Interviewer: The binder covers a helix and the neighbouring strands of an ArnR1-like winged helix-turn-helix domain-containing protein from a Candidatus Bathyarchaeota archaeon.

The target is: MVRRAKRSRYDIYADVLDAIRRNAPCTLTRASYGARMPLDRAREVVRKLLGAGLIDVVLIGGRRHYVLTPRGAEFLELYRRLKALLAPIERSH

The starting antibody Fv is: VH: QVQLVQSGAEVKKPGASVKVSCKASGYISIFSYIHWVRQAPGQGLEWMGWINLLNGDTNYTQMFQGRVTMTRDTSISTAYMEVSRLRSDDTAVYYCAREDLDNLDLIAMDVWGKGTTVTVSS VL: QSALTQPPSASGSPGQSVTISCTGTSSDTGYEKIISWYQQHPGKAPKLMIYENTKRPSGVPDRFSGSKSGNTASLTVSGLQAEDEADYYCSSKVGGSRYVFGGGTKLTVL

Co-folded model of the target and the binder:
């Protein structure tokens, strides 16, 4: 039985983007929980996703929340397609 | 401290183009937008758009779509803004401003260039 | 897309407080618009005074305060000083880091 490797950088970005999508508009704390990573790690990922234009900031009650941009949604679609292409390798003996 | 140093004043005729530069002196995160904001004489501030230093993506206000081109050269920490088909009502001071997306404690246009005066006259 | 409306002028005497309003800060999306305030002295570049509705950058005195309630954001300048005489602009940030500016308010210190 082949164990799955640790999350790649793309897996990490996808997990954070998916947490934000599922919980939009999403706080940093909710994204951290939804992506199963410490808050400091989630903060670093969010910086990169913002800088790349994959998420955006909105305010609710004066507090920062995050939402996906169209580019962020495209990333998740491309990621899903990539994972589907790799699925036969991950199932092989 | 970062400073944004803009190119000098320009005088142009209607129909020409102008290209203004904005160079970061000091450290600027590549996870930044450079915004361009203009101000006609005696008028208020008008946002034109931004360029993302990381990937070169741009976002323009509808008024300037098709007439403005923003570019950057990350090797010299410089952003550029070009307006084509100039009209007399494009006479303004053009400012660049940094929005640092890498600083989650302060995401805003917090550092401004001193402005570049562009005069369009016949 | 939405216009921001500011009074064209405001005034106060030294030591007093003045409040400048910025109306049109509600969003069609159900999210709050992100409001910033800028000070501009004649012939100078704008300077960020307030961001994210209420926050001050380092180096901005605490006599400058921002607030937002409903469709109106406000900049309050307390303990007015002569150097506070300037133009003040509100701005809103909408999705995609797009900005819209109000028309500006000329603050006179009497």
């Amino acid at each position: 039985m082949v164990r799955r490797a640790k999350r790649s950088r793309y897996d990490i970005y996808a997990d954070v983007l998916d947490a934000i999508r599922r919980n939009a508009p999403c706080t940093l704390t909710r994204a951290s929980y939804g992506a199963r990573m410490p808050l400091d790690r989630a903060r670093e990922v969010v910086r990169k996703l913002l800088g790349a234009g994959l998420i955006d900031v909105v305010l609710i009650g004066g507090r920062r929340h995050y939402v996906l941009t169209p580019r962020g949604a495209e990333f998740l679609e491309l990621y899903r397609r990539l994972k589907a292409l790799l699925a036969p390798i991950e199932r092989s003996h | 401290q970062v400073q944004l140093v803009q190119s000098g004043a320009e005088v142009k005729k209607p129909g020409a183009s102008v290209k203004v530069s904005c160079k970061a002196s000091g450290y600027i995160s590549i996870f930044s937008y450079i915004h361009w904001v203009r101000q006609a004489p005696g008028q208020g501030l008008e946002w034109m758009g931004w360029i993302n230093l990381l990937n070169g993506d741009t976002n323009y206000t509808q008024m300037f779509q098709g007439r403005v081109t923003m570019t950057r050269d990350t090797s010299i920490s410089t952003a550029y803004m070009e307006v084509s088909r100039l009209r007399s009502d494009d006479t303004a001071v053009y400012y660049c401003a940094r929005e640092d997306l890498d600083n989650l404690d302060l995401i805003a246009m917090d550092v401004w260039g001193k402005g570049t005066t562009v005069t369009v006259s016949s | 897309q939405s216009a921001l409306t500011q009074p064209p002028s405001a005034s106060g005497s030294p030591g007093q407080s003045v409040t400048i309003s910025c109306t049109g800060t509600s969003s069609d999306t159900g999210y709050e618009k992100i409001i910033s305030w800028y000070q501009q002295h004649p012939g100078k570049a704008p300077k960020l005074m307030i961001y994210e509705n209420t926050k001050r950058p380092s180096g901005v005195p605490d006599r400058f305060s921002g607030s937002k309630s409903g469709n109106t954001a406000s900049l309050t300048v307390s303990g007015l000083q002569a150097e506070d005489e300037a133009d003040y602009y509100c701005s809103s940030k909408v999705g995609g880091s797009r900005y819209v500016f109000g028309g500006g308010t000329k603050l006179t210190v009497l």

How should we read the results?

Designer: Structures and changes in binding are all predictions, not measurements. Numbering runs sequentially along each chain. Binder residues are marked heavy or light, and the rest are the target's.

Interviewer: What do light Y31F and E32T do in CDR-L1?

Designer: Light Tyr31 lies against Pro25, Val58, Ile60 and Val67, while light Glu32 hydrogen-bonds to the backbone of Leu59, Gly61 and Gly62. The mutant is a poorer predicted binder. Phenylalanine keeps only Ile60, and threonine, probably too short, loses both glycine bonds.

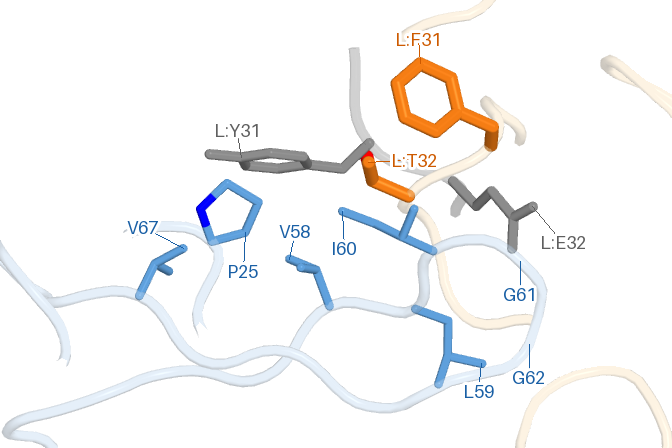
Light E32T and Y31F near Val58 to Gly62, with old side chains gray, new ones orange and target residues blue. Only one of the repeated predictions is pictured each time, with dashes for its possible hydrogen bonds; the text counts only contacts that most of the models share.

Interviewer: What about light G95L in CDR-L3?

Designer: The glycine only grazes Asp56. This replacement is a predicted gain and is carried forward. Leucine rests against Asp56, presumably filling space that glycine leaves empty.

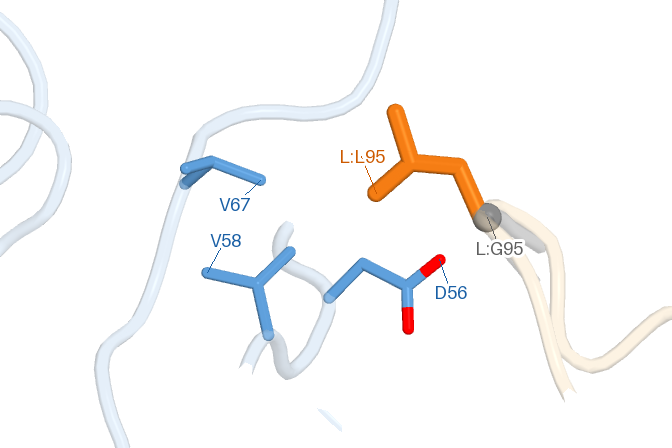
Light G95L beside Asp56, Val58 and Val67.

Interviewer: And heavy F31I and L54I with light L95I?

Designer: Heavy Phe31 covers Lys48 and Gly51, heavy Leu54 meets Ala52, and light Leu95 meets Asp56. The predicted loss is large. All three isoleucines make only glancing contact, so branching near the backbone may fit poorly, though the blame cannot be divided.

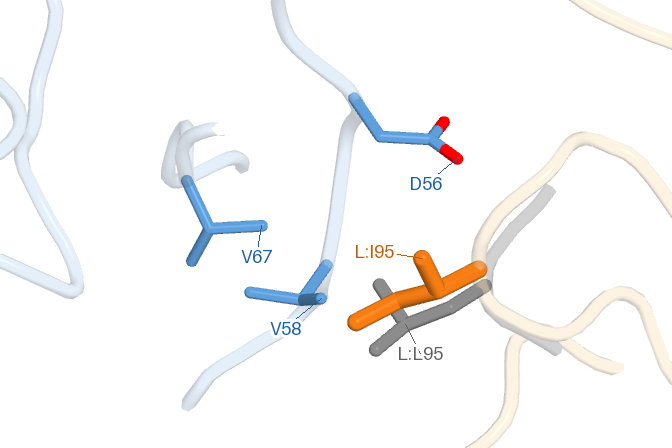
Light L95I beside Asp56, Val58 and Val67.

Interviewer: Suppose we take heavy D57G and D102E with light R98L?

Designer: Heavy Asp57 forms a salt bridge with Arg71, heavy Asp102 forms one with Arg47, and light Arg98 has no stable contact. This mutant is far inferior by the score. Both bridges vanish, the likely cause. Glutamate keeps the charge but hardly meets Arg47, suggesting that length matters too.

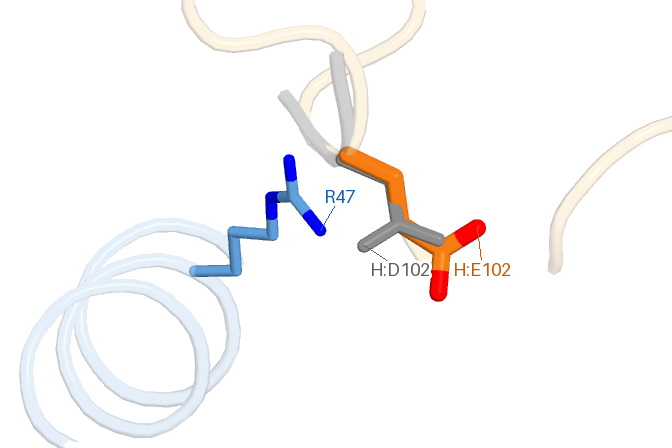
Heavy D102E beside Arg47.

Interviewer: How do heavy L101K and light G96L fare?

Designer: Heavy Leu101, in CDR-H3, touches Leu50 and Gly51, and light Gly96 bonds through its backbone to Asp56. The pair is superior by the score and stays. Lysine still touches Leu50, while leucine keeps the bond and adds Thr69. Salt bridges also appear from heavy Asp105 to Arg64 and light Lys93 to Asp56, so the loops may be better seated.

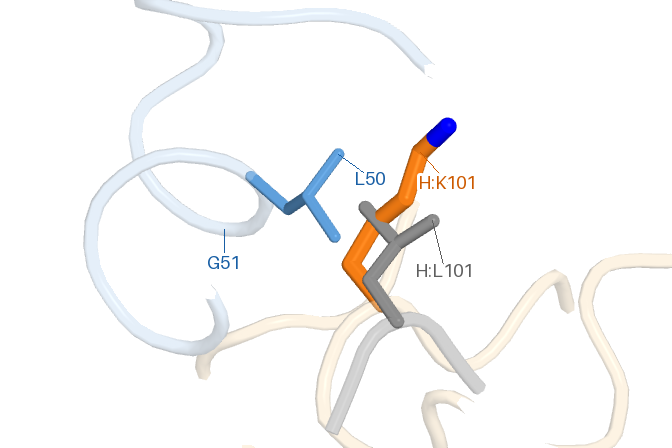
Heavy L101K beside Leu50 and Gly51.

Interviewer: What happens with light L95G and L96G?

Designer: These leucines contact Asp56 and Thr69. Restoring the glycines gives a predicted loss. The backbone bond survives but the packing fades, which supports having side chains on this loop.

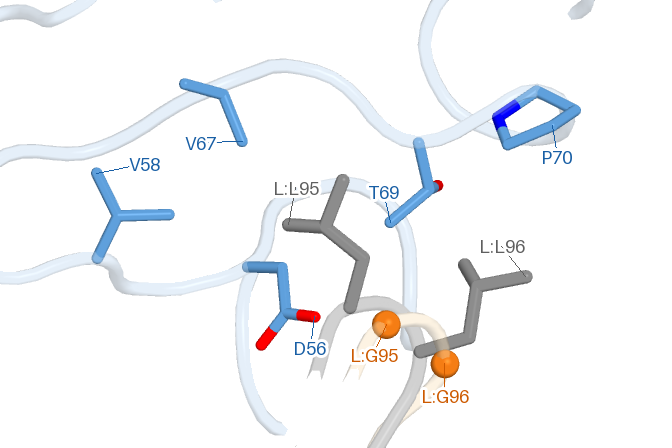
Light L96G and L95G near Asp56, Val67 and Thr69.

Interviewer: And heavy F31V with light Y31H?

Designer: Heavy Phe31 sits on Lys48 and Gly51, and light Tyr31 on Pro25, Val58 and Val67. The result is a much poorer predicted binder. Valine reaches only Gly51, histidine shifts to Val58 and Ile60, and heavy Asp105 loses its bridge. Both smaller residues probably cover their patches less well.

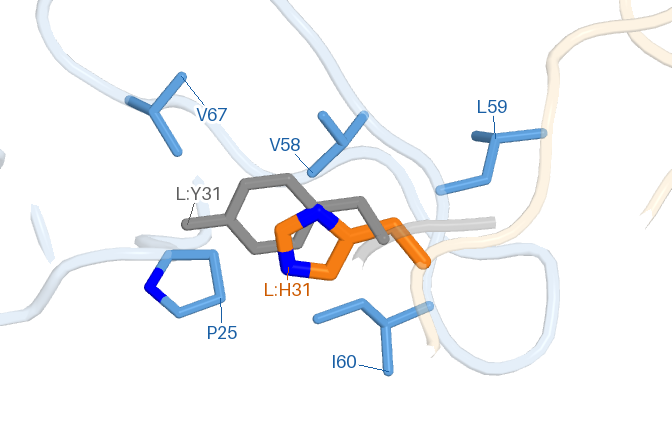
Light Y31H near Pro25, Val58, Ile60 and Val67.

Interviewer: What of heavy F31L and M109I with light V94R?

Designer: Heavy Phe31 lies on the helix at Lys48 and Gly51, heavy Met109 has no lasting contact, and light Val94 brushes Asp56. A predicted gain makes this the best design so far. Leucine adds Arg47, while the other two positions stay much as they were. Its fit to the helix is a plausible reason, but no mutant isolates it.

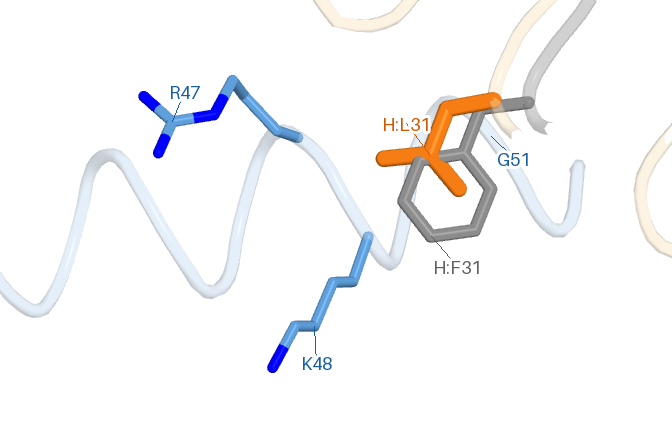
Heavy F31L beside Arg47, Lys48 and Gly51.

Interviewer: How about heavy K101Y and L104M with light I34M?

Designer: Heavy Lys101 touches Leu50 and Gly51. Heavy Leu104 lies on Arg43, Val46 and Arg47, and light Ile34 on Val58 and Leu59. By the score it is about level, so it is not kept. Tyrosine holds the same partners, and the methionines trade Val46 for Leu50 and Val58 for Val57. New contacts from heavy Tyr33 may offset the lost bridges of heavy Asp105 and light Lys93.

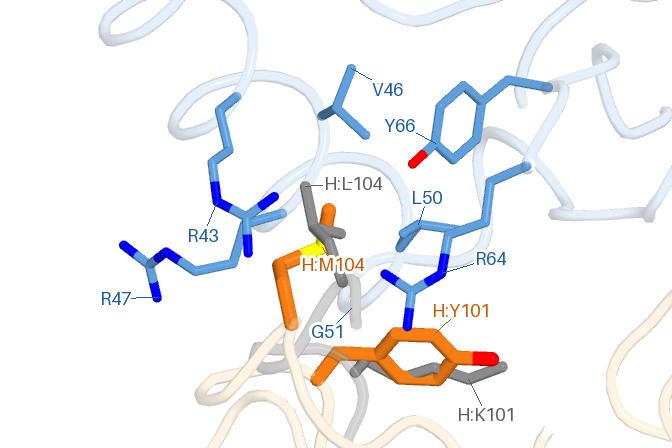
Heavy L104M and K101Y along Arg43, Arg47, Leu50 and Gly51.

Interviewer: And heavy D105F and I107V with light I34Y?

Designer: Heavy Asp105 and Ile107 both engage Arg64, the latter also Val57, and light Ile34 touches Val58 and Leu59. The mutant is inferior by the score. Tyrosine adds Val57 and a bond to the Val58 backbone, but Arg64 loses that bridge and the isoleucine's packing. Together those losses may outweigh the additions.

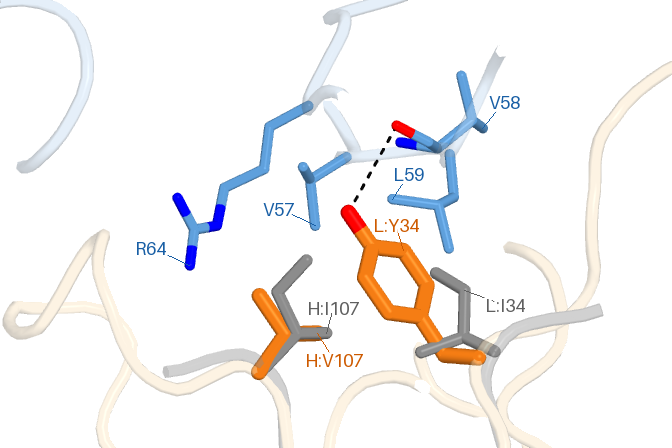
Light I34Y and heavy I107V near Val57, Val58, Leu59 and Arg64.

Interviewer: What comes of heavy L54F and L104F with light I34T?

Designer: Heavy Leu54 meets Ala52, heavy Leu104 the helix from Arg43 to Arg47, and light Ile34 the strand at Val58 and Leu59. There is a large predicted loss. The phenylalanines keep their partners, but threonine drops Val58 and heavy Asp105 lets go of Arg64. Added bulk might displace CDR-H3.

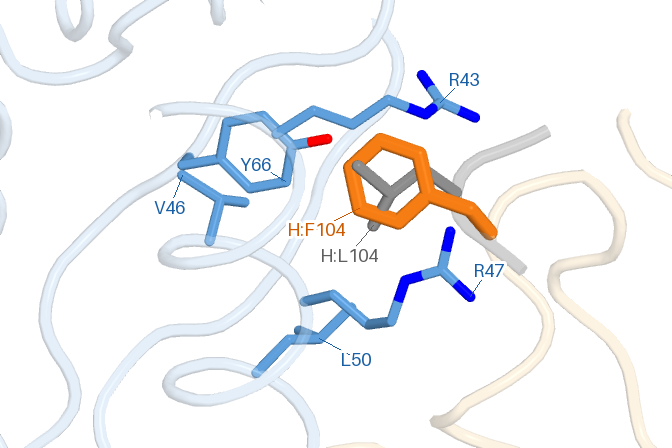
Heavy L104F near Arg43, Val46 and Arg47.

Interviewer: What about heavy I28L and light E32D?

Designer: Heavy Ile28 has no stable contact, while light Glu32 bonds to the backbone of Leu59, Gly61 and Gly62. Predicted binding is essentially unchanged, and neither replacement is adopted. Aspartate keeps all those bonds, so either acid seems to serve.

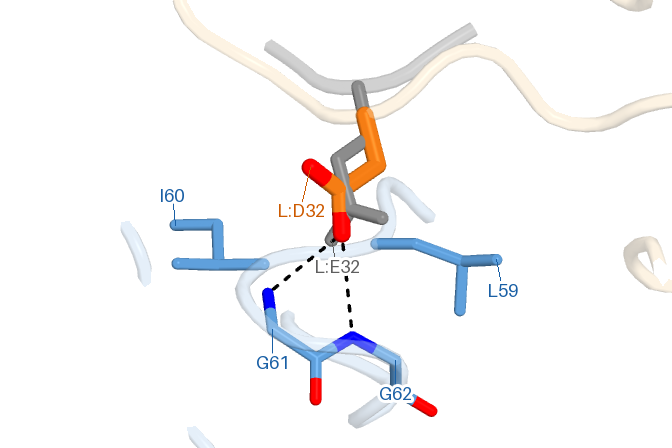
Light E32D beside Leu59, Ile60, Gly61 and Gly62.

Interviewer: And heavy K101L and D105Q with light E52T?

Designer: Heavy Lys101 rests on Leu50 and Gly51, and both acids bridge to Arg64. The mutant ties by the score and is set aside. Leucine keeps the same partners, glutamine hydrogen-bonds to Arg64, and threonine touches Leu59. Those two bridges therefore look dispensable, at least in this combination.

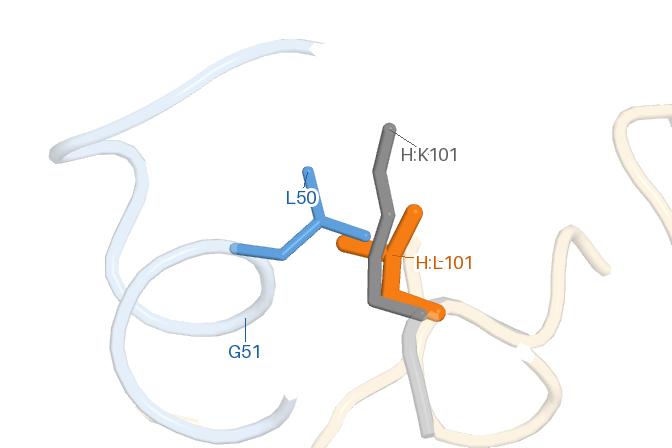
Heavy K101L beside Leu50 and Gly51.

Interviewer: How do heavy L31P, L104F and D105H do?

Designer: The leucines cover the helix between Arg43 and Gly51, and heavy Asp105 pairs with Arg64. This is a poorer predicted binder. Proline keeps only Gly51, phenylalanine loses Val46 and its backbone bond to Arg64, and histidine forms no bridge. Thinner contact with the helix probably contributes.

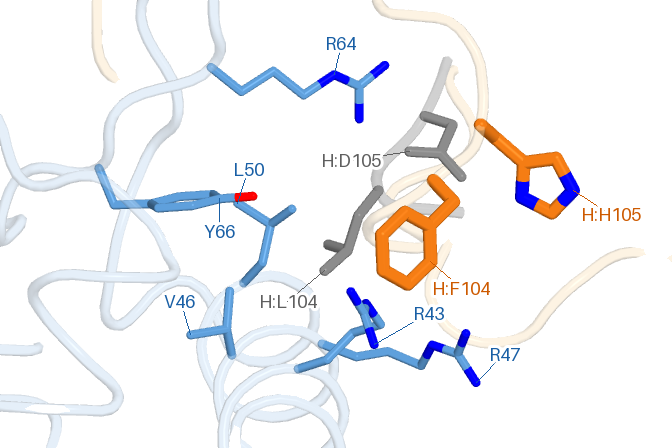
Heavy L104F and D105H near Arg43, Val46, Arg47 and Arg64.

Interviewer: What does heavy I28L do alone?

Designer: The isoleucine makes no steady contact. The prediction hardly moves, and the design stays as it is. Leucine also stays clear of the target, which likely explains it.

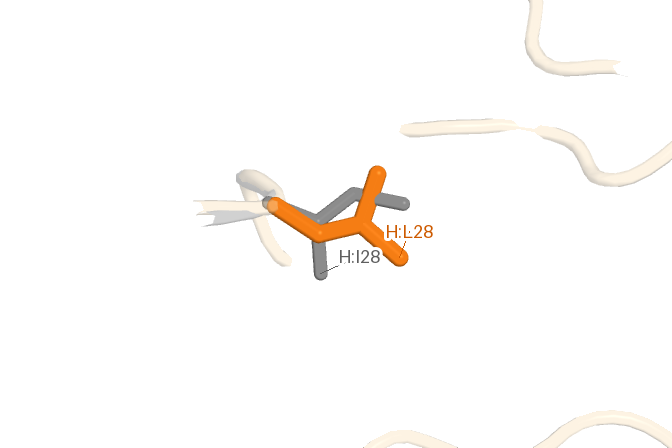
Heavy I28L, with no target residue near enough to draw.

Interviewer: And heavy L104I?

Designer: The leucine touches Arg43, Val46 and Arg47, and its backbone bonds to Arg64. There is no clear predicted gain or loss, so leucine remains. Isoleucine keeps the bond and exchanges Val46 for Leu50, apparently an even trade.

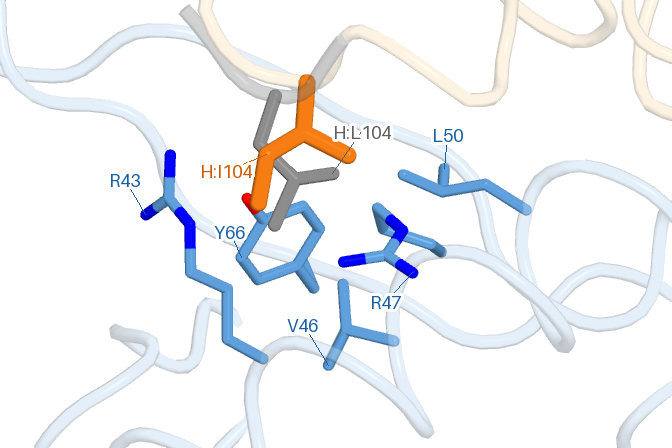
Heavy L104I near Arg43, Val46, Arg47 and Leu50.

Interviewer: Which design is best overall?

Designer: The one with heavy F31L, L101K and M109I and light V94R, G95L and G96L. It is a far better predicted binder than the start, with a confidently modelled interface.

Its sequence is: VH: QVQLVQSGAEVKKPGASVKVSCKASGYISILSYIHWVRQAPGQGLEWMGWINLLNGDTNYTQMFQGRVTMTRDTSISTAYMEVSRLRSDDTAVYYCAREDKDNLDLIAIDVWGKGTTVTVSS VL: QSALTQPPSASGSPGQSVTISCTGTSSDTGYEKIISWYQQHPGKAPKLMIYENTKRPSGVPDRFSGSKSGNTASLTVSGLQAEDEADYYCSSKRLLSRYVFGGGTKLTVL

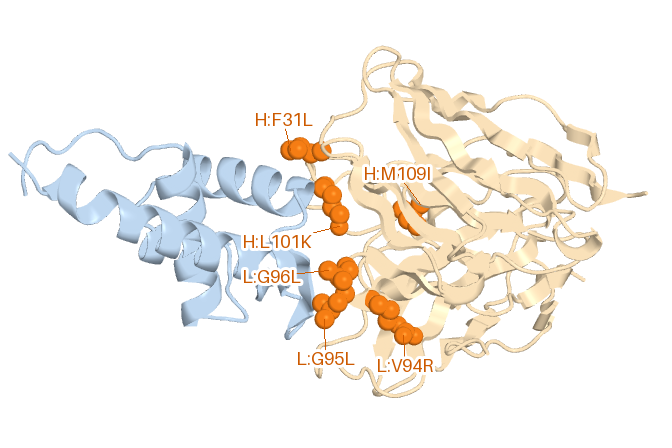
The final complex, with the target pale blue, the binder pale orange and side chains that differ from the start as orange spheres.

Interviewer: So what does this target want?

Designer: Along the helix, the predictions favor leucine at heavy 31 and 54, a medium-sized nonpolar side chain at heavy 104, and aspartates at heavy 57 and 102 facing Arg71 and Arg47. Along the strands, they favor tyrosine at light 31, an acid at light 32, isoleucine or methionine at light 34, and leucines at light 95 and 96. Arg64 appears to suit a polar partner at heavy 105, and heavy 101 seems tolerant.

The things to avoid, mostly inferred from combined replacements, are valine, isoleucine or proline at heavy 31, phenylalanine at heavy 104, glycines at light 95 and 96, and losing the bridges to Arg47 and Arg71.